User: The target is the conserved phage C-terminal domain-containing protein from Limosilactobacillus fermentum.

Target sequence: MKYKNPYPLTGGDGLTSKTKEILDYLNQKAGTSYRASSKATQRLVHARMSEDFMVDDFKKVIDIKVAAWKKDPKMSQYLRPATLFGTKFESYLNEPMPARQPANPYDRYYE

Starting binder: MSLKEIIEKDAEKMEEIIEKYAKKNGVPIEELKNISADELQELIMAYMPILEKKVPLSDEEFQEAVDEAMEEFEELLKKLR

In silico complex, binder last:
């Protein structure tokens, strides 16, 4: 018996698997618990993939926006699929990667 | 009261959002029956602040509420023919 394809060929399973990979990455980076079973999230992921964006593009958006927003108390709430994967996705993807967040200001004092 | 019940009771407000969106974009509501994922997401995200004023939501509950709001908008679009 030879395995040519480790997954059954079904039109919907690829989207769910890719959505899970994307959300696992978001959850790890943002400390959240979003679920791949969300139909609204899957629709957004499908829409971006229909525009020829790949899983790695989603991960790049996540990296960029986590770096920009995670330590901002106002903006960290927007590290979520409904914001990241919507109509501004390409805009986010093209933002420059922010520098690493600075150390705590008190870390710069001399003792 | 469940998130689904709260959202269902907001149907009139959600209809106002649909009508405002259709007017702003110059599209008949009939065309919104084939609404794109992005268009539907705009409706949902216009509604979410209204819901969040009524009930605080965890990250998971927010995602669930988005799914419930999506379903409610889809039902309303069918009815506004």
């Amino acid at each position: 018996m030879k395995y040519k394809n480790p997954y059954p060929l079904t039109g919907g399973d690829g989207l769910t698997s890719k959505t899970k990979e994307i959300l696992d990455y978001l959850n790890q980076k943002a400390g959240t618990s979003y679920r791949a079973s969300s139909k609204a999230t899957q629709r957004l992921v499908h829409a971006r993939m229909s525009e020829d964006f790949m899983v790695d593009d989603f991960k790049k958006v996540i990296d960029i926006k986590v770096a920009a927003w995670k330590k901002d108390p106002k903006m960290s709430q927007y590290l979520r699929p409904a914001t990241l994967f919507g109509t501004k996705f390409e805009s986010y993807l093209n933002e420059p990667m922010p520098a690493r967040q600075p150390a705590n200001p008190y870390d710069r004092y001399y003792e | 009261m469940s998130l689904k019940e709260i959202i269902e009771k907001d149907a009139e407000k959600m209809e106002e959002i649909i009508e405002k969106y259709a007017k702003k974009n110059g599209v008949p509501i009939e065309e919104l029956k084939n609404i794109s994922a992005d268009e539907l997401q705009e409706l949902i995200m216009a509604y979410m602040p209204i819901l969040e004023k009524k009930v605080p939501l965890s990250d998971e509950e927010f995602q669930e509420a988005v799914d419930e709001a999506m379903e409610e908008f889809e039902e309303l679009l069918k009815k506004l023919r």

Advisor: All structures and binding effects here are model predictions, so experiments might disagree.

User: What does D67M/M70Q do? Binder D67 hydrogen-bonds to target S38 and the backbone of K39 and A40, while binder M70 rests against those last two.

Advisor: It is predicted to impair binding greatly, leaving no reliable placement on the target. Methionine cannot reproduce aspartate's hydrogen bonds, a plausible cause, though M70Q may contribute.

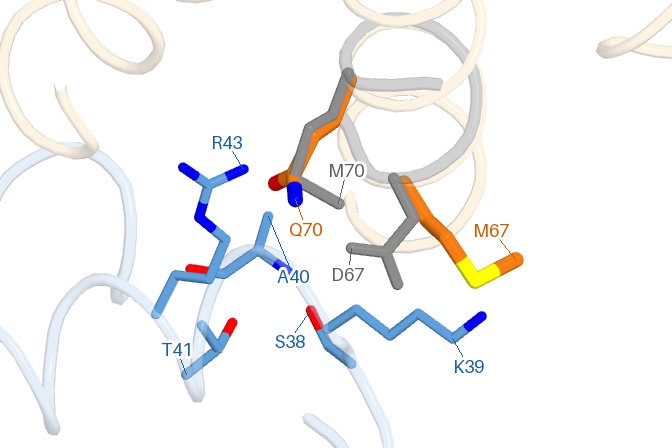
D67M/M70Q near target S38, K39 and A40, with old side chains gray, new ones orange and target residues blue. The close-ups each come from a single predicted structure, whose polar contacts are dashed; the text counts only contacts that most of the models share.

User: And D38L/V66I? D38 forms a salt bridge with target R48, touches T87 and lies near E51; V66 grazes target A40.

Advisor: This is expected to be a much weaker binder, with no dependable pose. Losing the charge that pairs with R48 may be responsible.

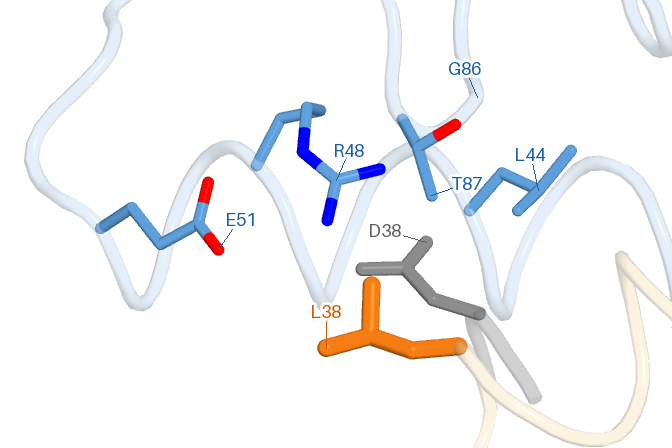
D38L beside target R48, E51 and T87.

User: What about E60P/E64W/V66F? E60 salt-bridges target R35, E64 has no lasting contact, and V66 skims target A40.

Advisor: The combination is computed to be highly unfavorable. Its contacts are uncertain, but proline may distort the binder's fourth helix while removing R35's partner.

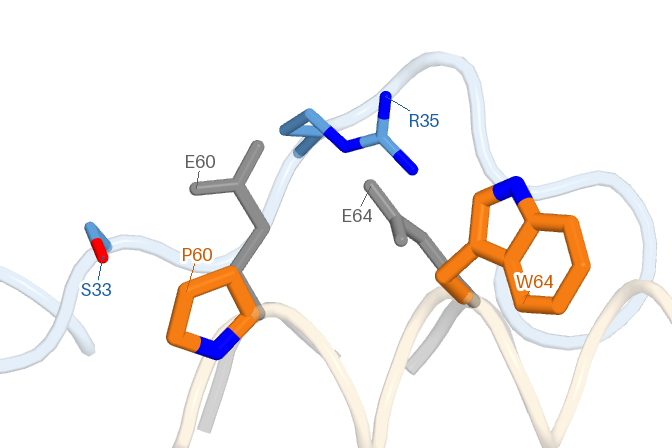
E60P/E64W near target S33 and R35.

User: D38E/E60M changes the acids paired with target R48 and R35, respectively. What happens?

Advisor: By the model, binding becomes far less likely, and no clear pose emerges. Glutamate keeps the charge, so its extra length or the lost R35 pairing could be the problem.

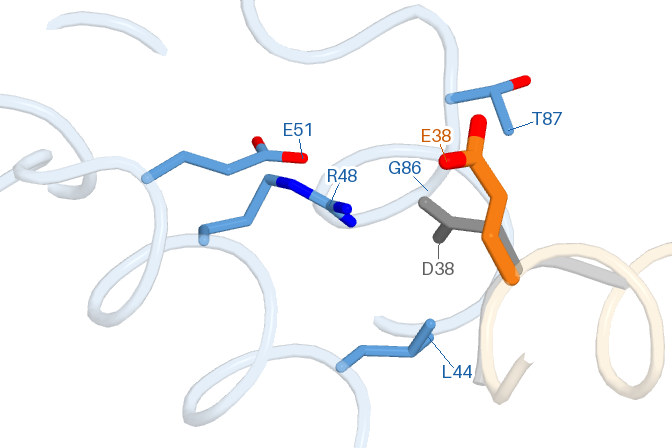
D38E with target R48 and E51.

User: How does M45Y/F62E/Q63L fare? M45 touches target A82, and F62 target R80. Q63 nestles against target Y34, R35 and S38, hydrogen-bonding to T41 and the R35 backbone.

Advisor: A much weaker binder is expected, without a trustworthy pose. Leucine's side chain cannot hydrogen-bond, which may matter alongside the lost aromatic ring at 62.

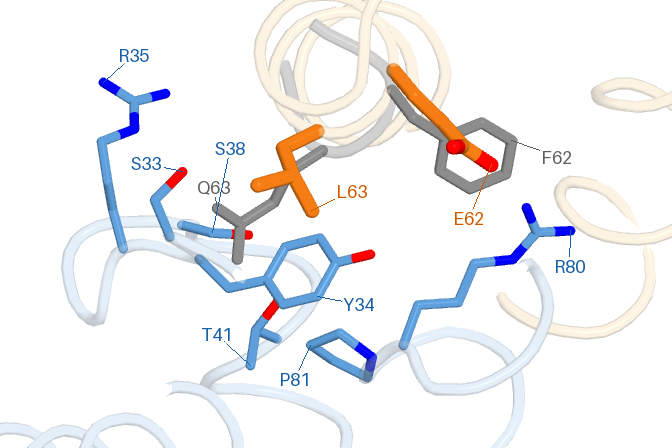
F62E/Q63L among target Y34, R35, T41 and R80.

User: And M45Y/F62Q/D67H? The original residues meet target A82, R80 and the S38 to A40 stretch, respectively.

Advisor: These substitutions are predicted to impair binding severely. Placement is unresolved, but histidine probably fits poorly where a small acid accepts backbone hydrogen bonds.

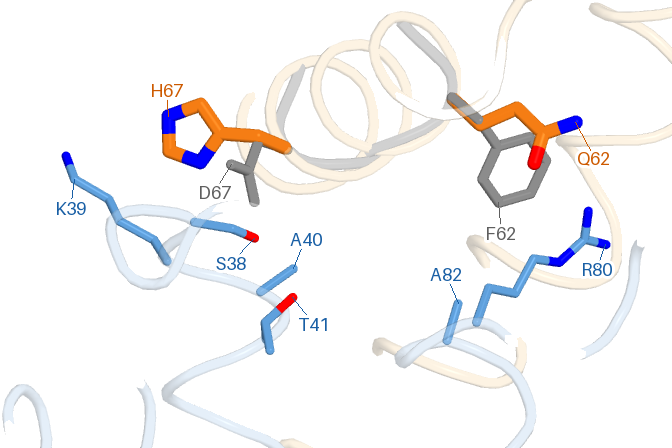
F62Q/D67H near target S38, K39 and R80.

User: What of L40F/E71I? L40 only brushes target R43, and E71 target K39.

Advisor: The pair is computed to be strongly unfavorable, with no settled pose. Such slight original contacts do not explain it.

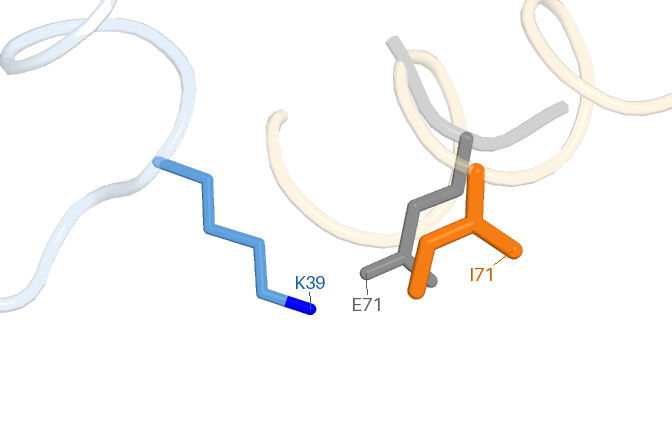
E71I beside target K39.

User: Next is E52K/Q63N/D67S. E52 has no stable contact, while Q63 and D67 hydrogen-bond along target R35 to T41.

Advisor: This design is far less likely to bind, by the model, and cannot be placed reliably. Asparagine and serine remain polar but may be too short for those bonds.

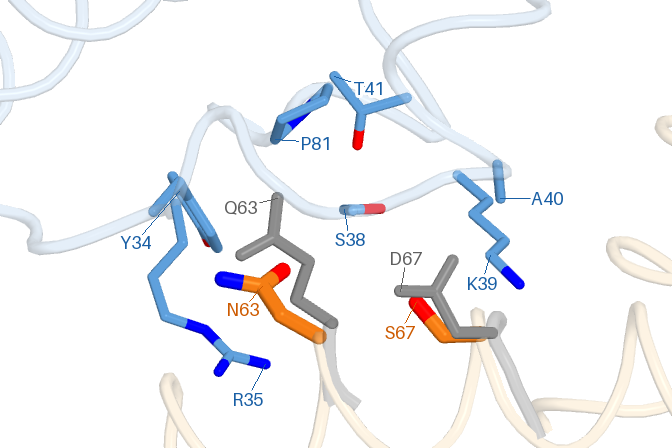
Q63N/D67S along target R35, S38 and T41.

User: And Q63D/M70A? Q63 bonds to target R35 and T41, and M70 covers target K39 and A40.

Advisor: Predicted binding is sharply impaired, and the pose is uncertain. Alanine probably gives up useful packing, though the two effects cannot be separated.

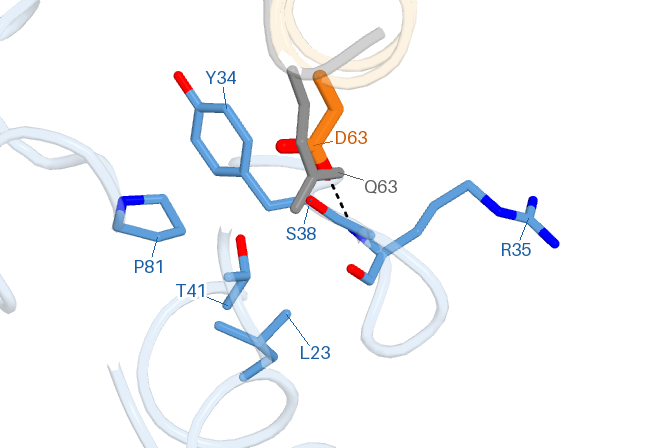
Q63D among target Y34, R35 and T41.

User: What does E52D/E60Y/D67G do? E52 lacks a regular partner, E60 pairs with target R35, and D67 holds target S38 to A40.

Advisor: It is expected to bind much more weakly, with no definite arrangement. Glycine removes D67's hydrogen-bonding group and may also loosen the helix.

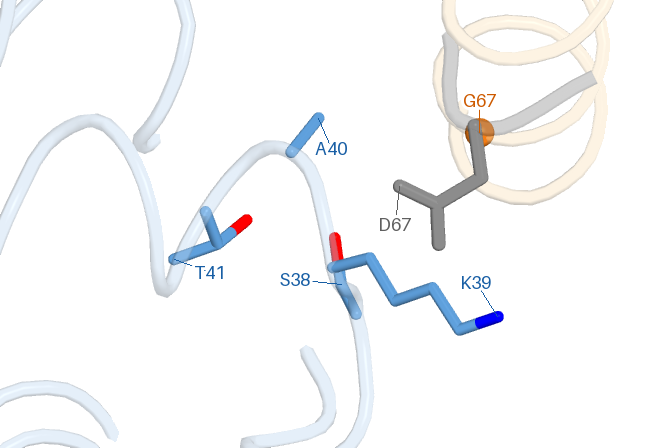
D67G beside target S38, K39 and A40.

User: How about A37H/V66I? A37 sits against target R43, and V66 lightly meets target A40.

Advisor: The computed effect is very unfavorable, and no credible pose results. Histidine may crowd R43, although V66I, never tried alone, could share the blame.

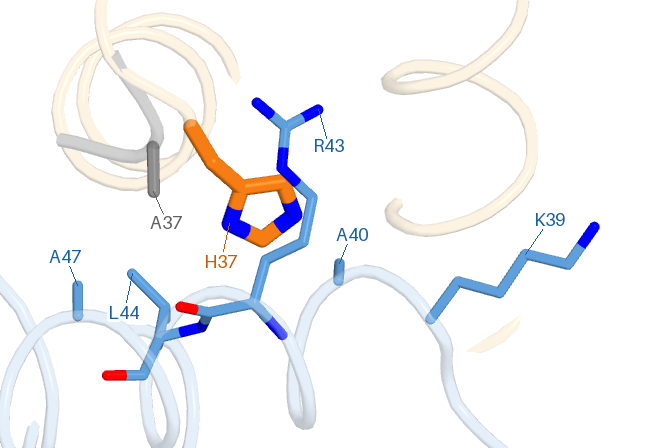
A37H near target R43 and L44.

User: And E64D/V66E? E64 makes no persistent contact, and V66 just reaches target A40.

Advisor: This is predicted to improve binding and becomes the baseline. D64 takes over the salt bridge to target R35 from binder E60, while E66 grazes target A40, T41 and A82. Elsewhere, binder E52 pairs with target R80, and binder D59 hydrogen-bonds to the target S33 backbone. This rearranged polar network may explain the gain, but neither substitution is isolated.

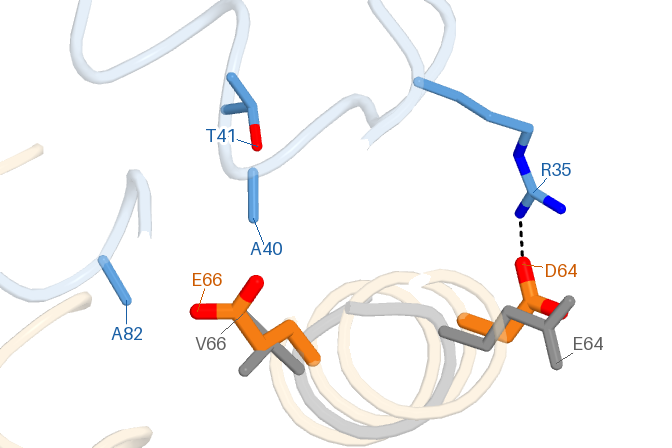
E64D/V66E with target R35, A40, T41 and A82.

User: On that baseline, what does D38W/L40W do? D38 pairs with target R48, and L40 skims target R43.

Advisor: By the model, it makes binding far less likely. W38 retains contact with target T87 but loses the salt bridge, and W40 still hardly reaches R43. Bulk apparently cannot replace the charge pairing.

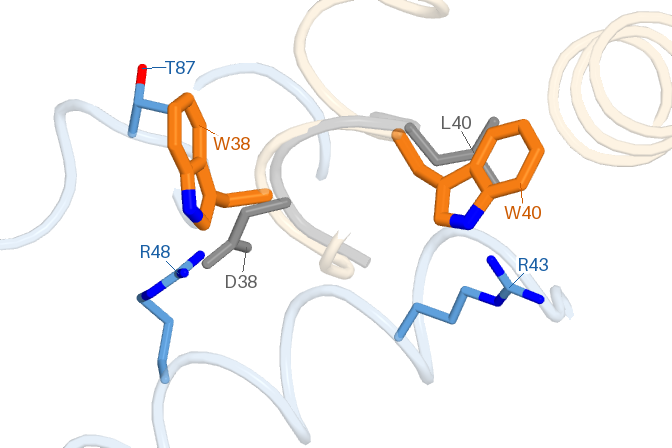
D38W/L40W near target R43, R48 and T87.

User: What about E60N/E66R/D67G? E60 leans on target R35, E66 brushes target A40, T41 and A82, and D67 bonds to target S38 through A40.

Advisor: The design is computed to be much less favorable than the baseline, with no reliable pose. Removing three acids and adding arginine probably suits this basic surface poorly, especially without D67's hydrogen bonds.

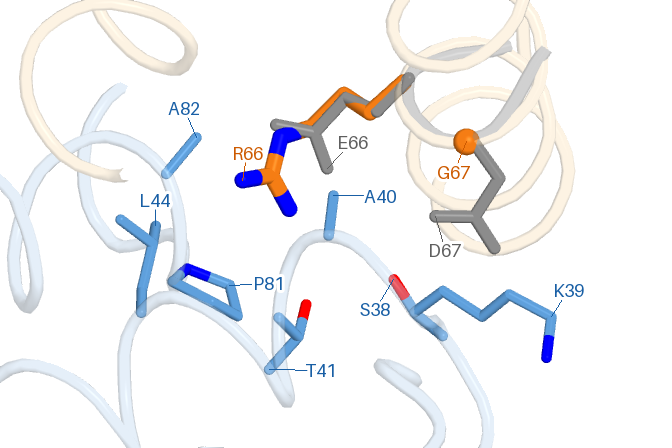
E66R/D67G near target S38, K39, A40 and A82.

User: And D38Q/F62G? D38 salt-bridges target R48, and F62 lies against target R80.

Advisor: A far weaker binder is expected. Q38 touches R48 and hydrogen-bonds to target E51, and binder Q41 regains a bond to the target A82 backbone that the baseline lacks. These seemingly cannot offset losing both the salt bridge and the ring against R80.

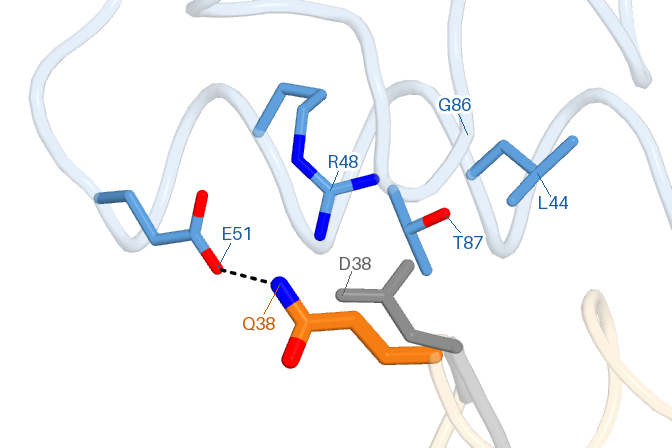
D38Q beside target R48, E51 and T87.

User: How does F62Y/Q63D compare? F62 contacts target R80, and Q63 bonds to target T41 and the R35 backbone.

Advisor: Predicted binding is about unchanged, so the baseline stays. Y62 touches target Y34 as well as R80, D63 keeps the backbone bond but loses T41, and binder E66 settles against target A40. Added packing may balance the missing bond, and Q63D is evidently tolerable in this setting.

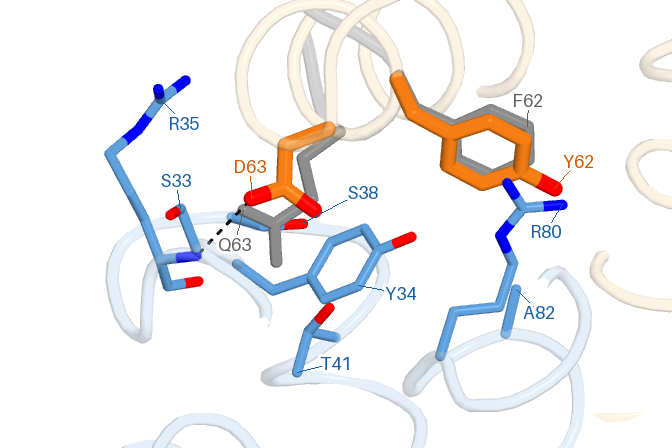
F62Y/Q63D among target Y34, R35, T41 and R80.

User: What happens with M14F/E15K/Q41N? M14 and E15, in the binder's first helix, have no consistent target contact; Q41 rests on target L44.

Advisor: This is expected to be a stronger binder and becomes the baseline. N41 keeps the L44 contact and hydrogen-bonds to the target A82 backbone, so the shorter amide may fit better. F14 and K15 do not engage the target, though they could help indirectly.

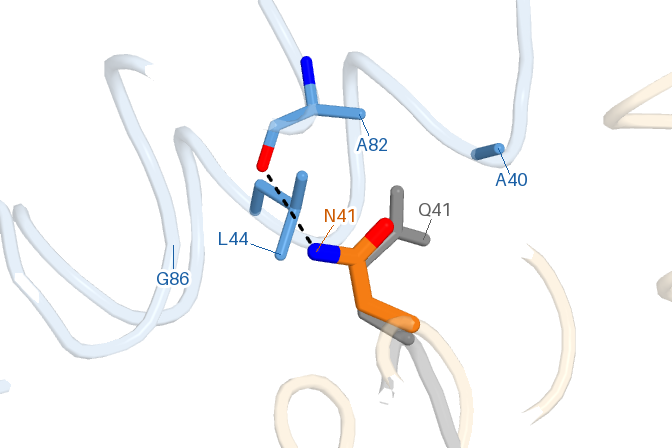
Q41N near target L44 and A82.

User: Which design is best overall?

Advisor: The one carrying M14F/E15K/Q41N/E64D/V66E, which by the model is far more likely to bind than the starting binder.

Final sequence: MSLKEIIEKDAEKFKEIIEKYAKKNGVPIEELKNISADELNELIMAYMPILEKKVPLSDEEFQDAEDEAMEEFEELLKKLR

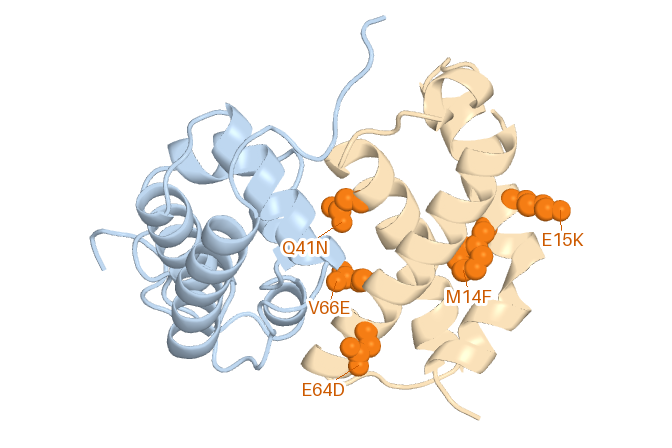
The final complex, with the target pale blue, the binder pale orange and substituted side chains as orange spheres.

User: What does this target want from a binder?

Advisor: The predictions favor acids on the binder's third and fourth helices facing target arginines: D38 with R48, D64 with R35, and E74 with R43. They also favor polar side chains that reach the target backbone: N41 to A82, D59 to S33, Q63 to R35, and D67 to K39 and A40. Packing comes from small A37 against target R43, M45 against target A82, an aromatic ring at 62 against target R80, and M70 across target K39, A40 and R43.

They disfavor replacing D38 or D67, putting leucine at 63, stripping the side chain from 62 or 70, and placing proline or glycine in the fourth helix. Because every design combines substitutions, these preferences for individual positions remain inferences.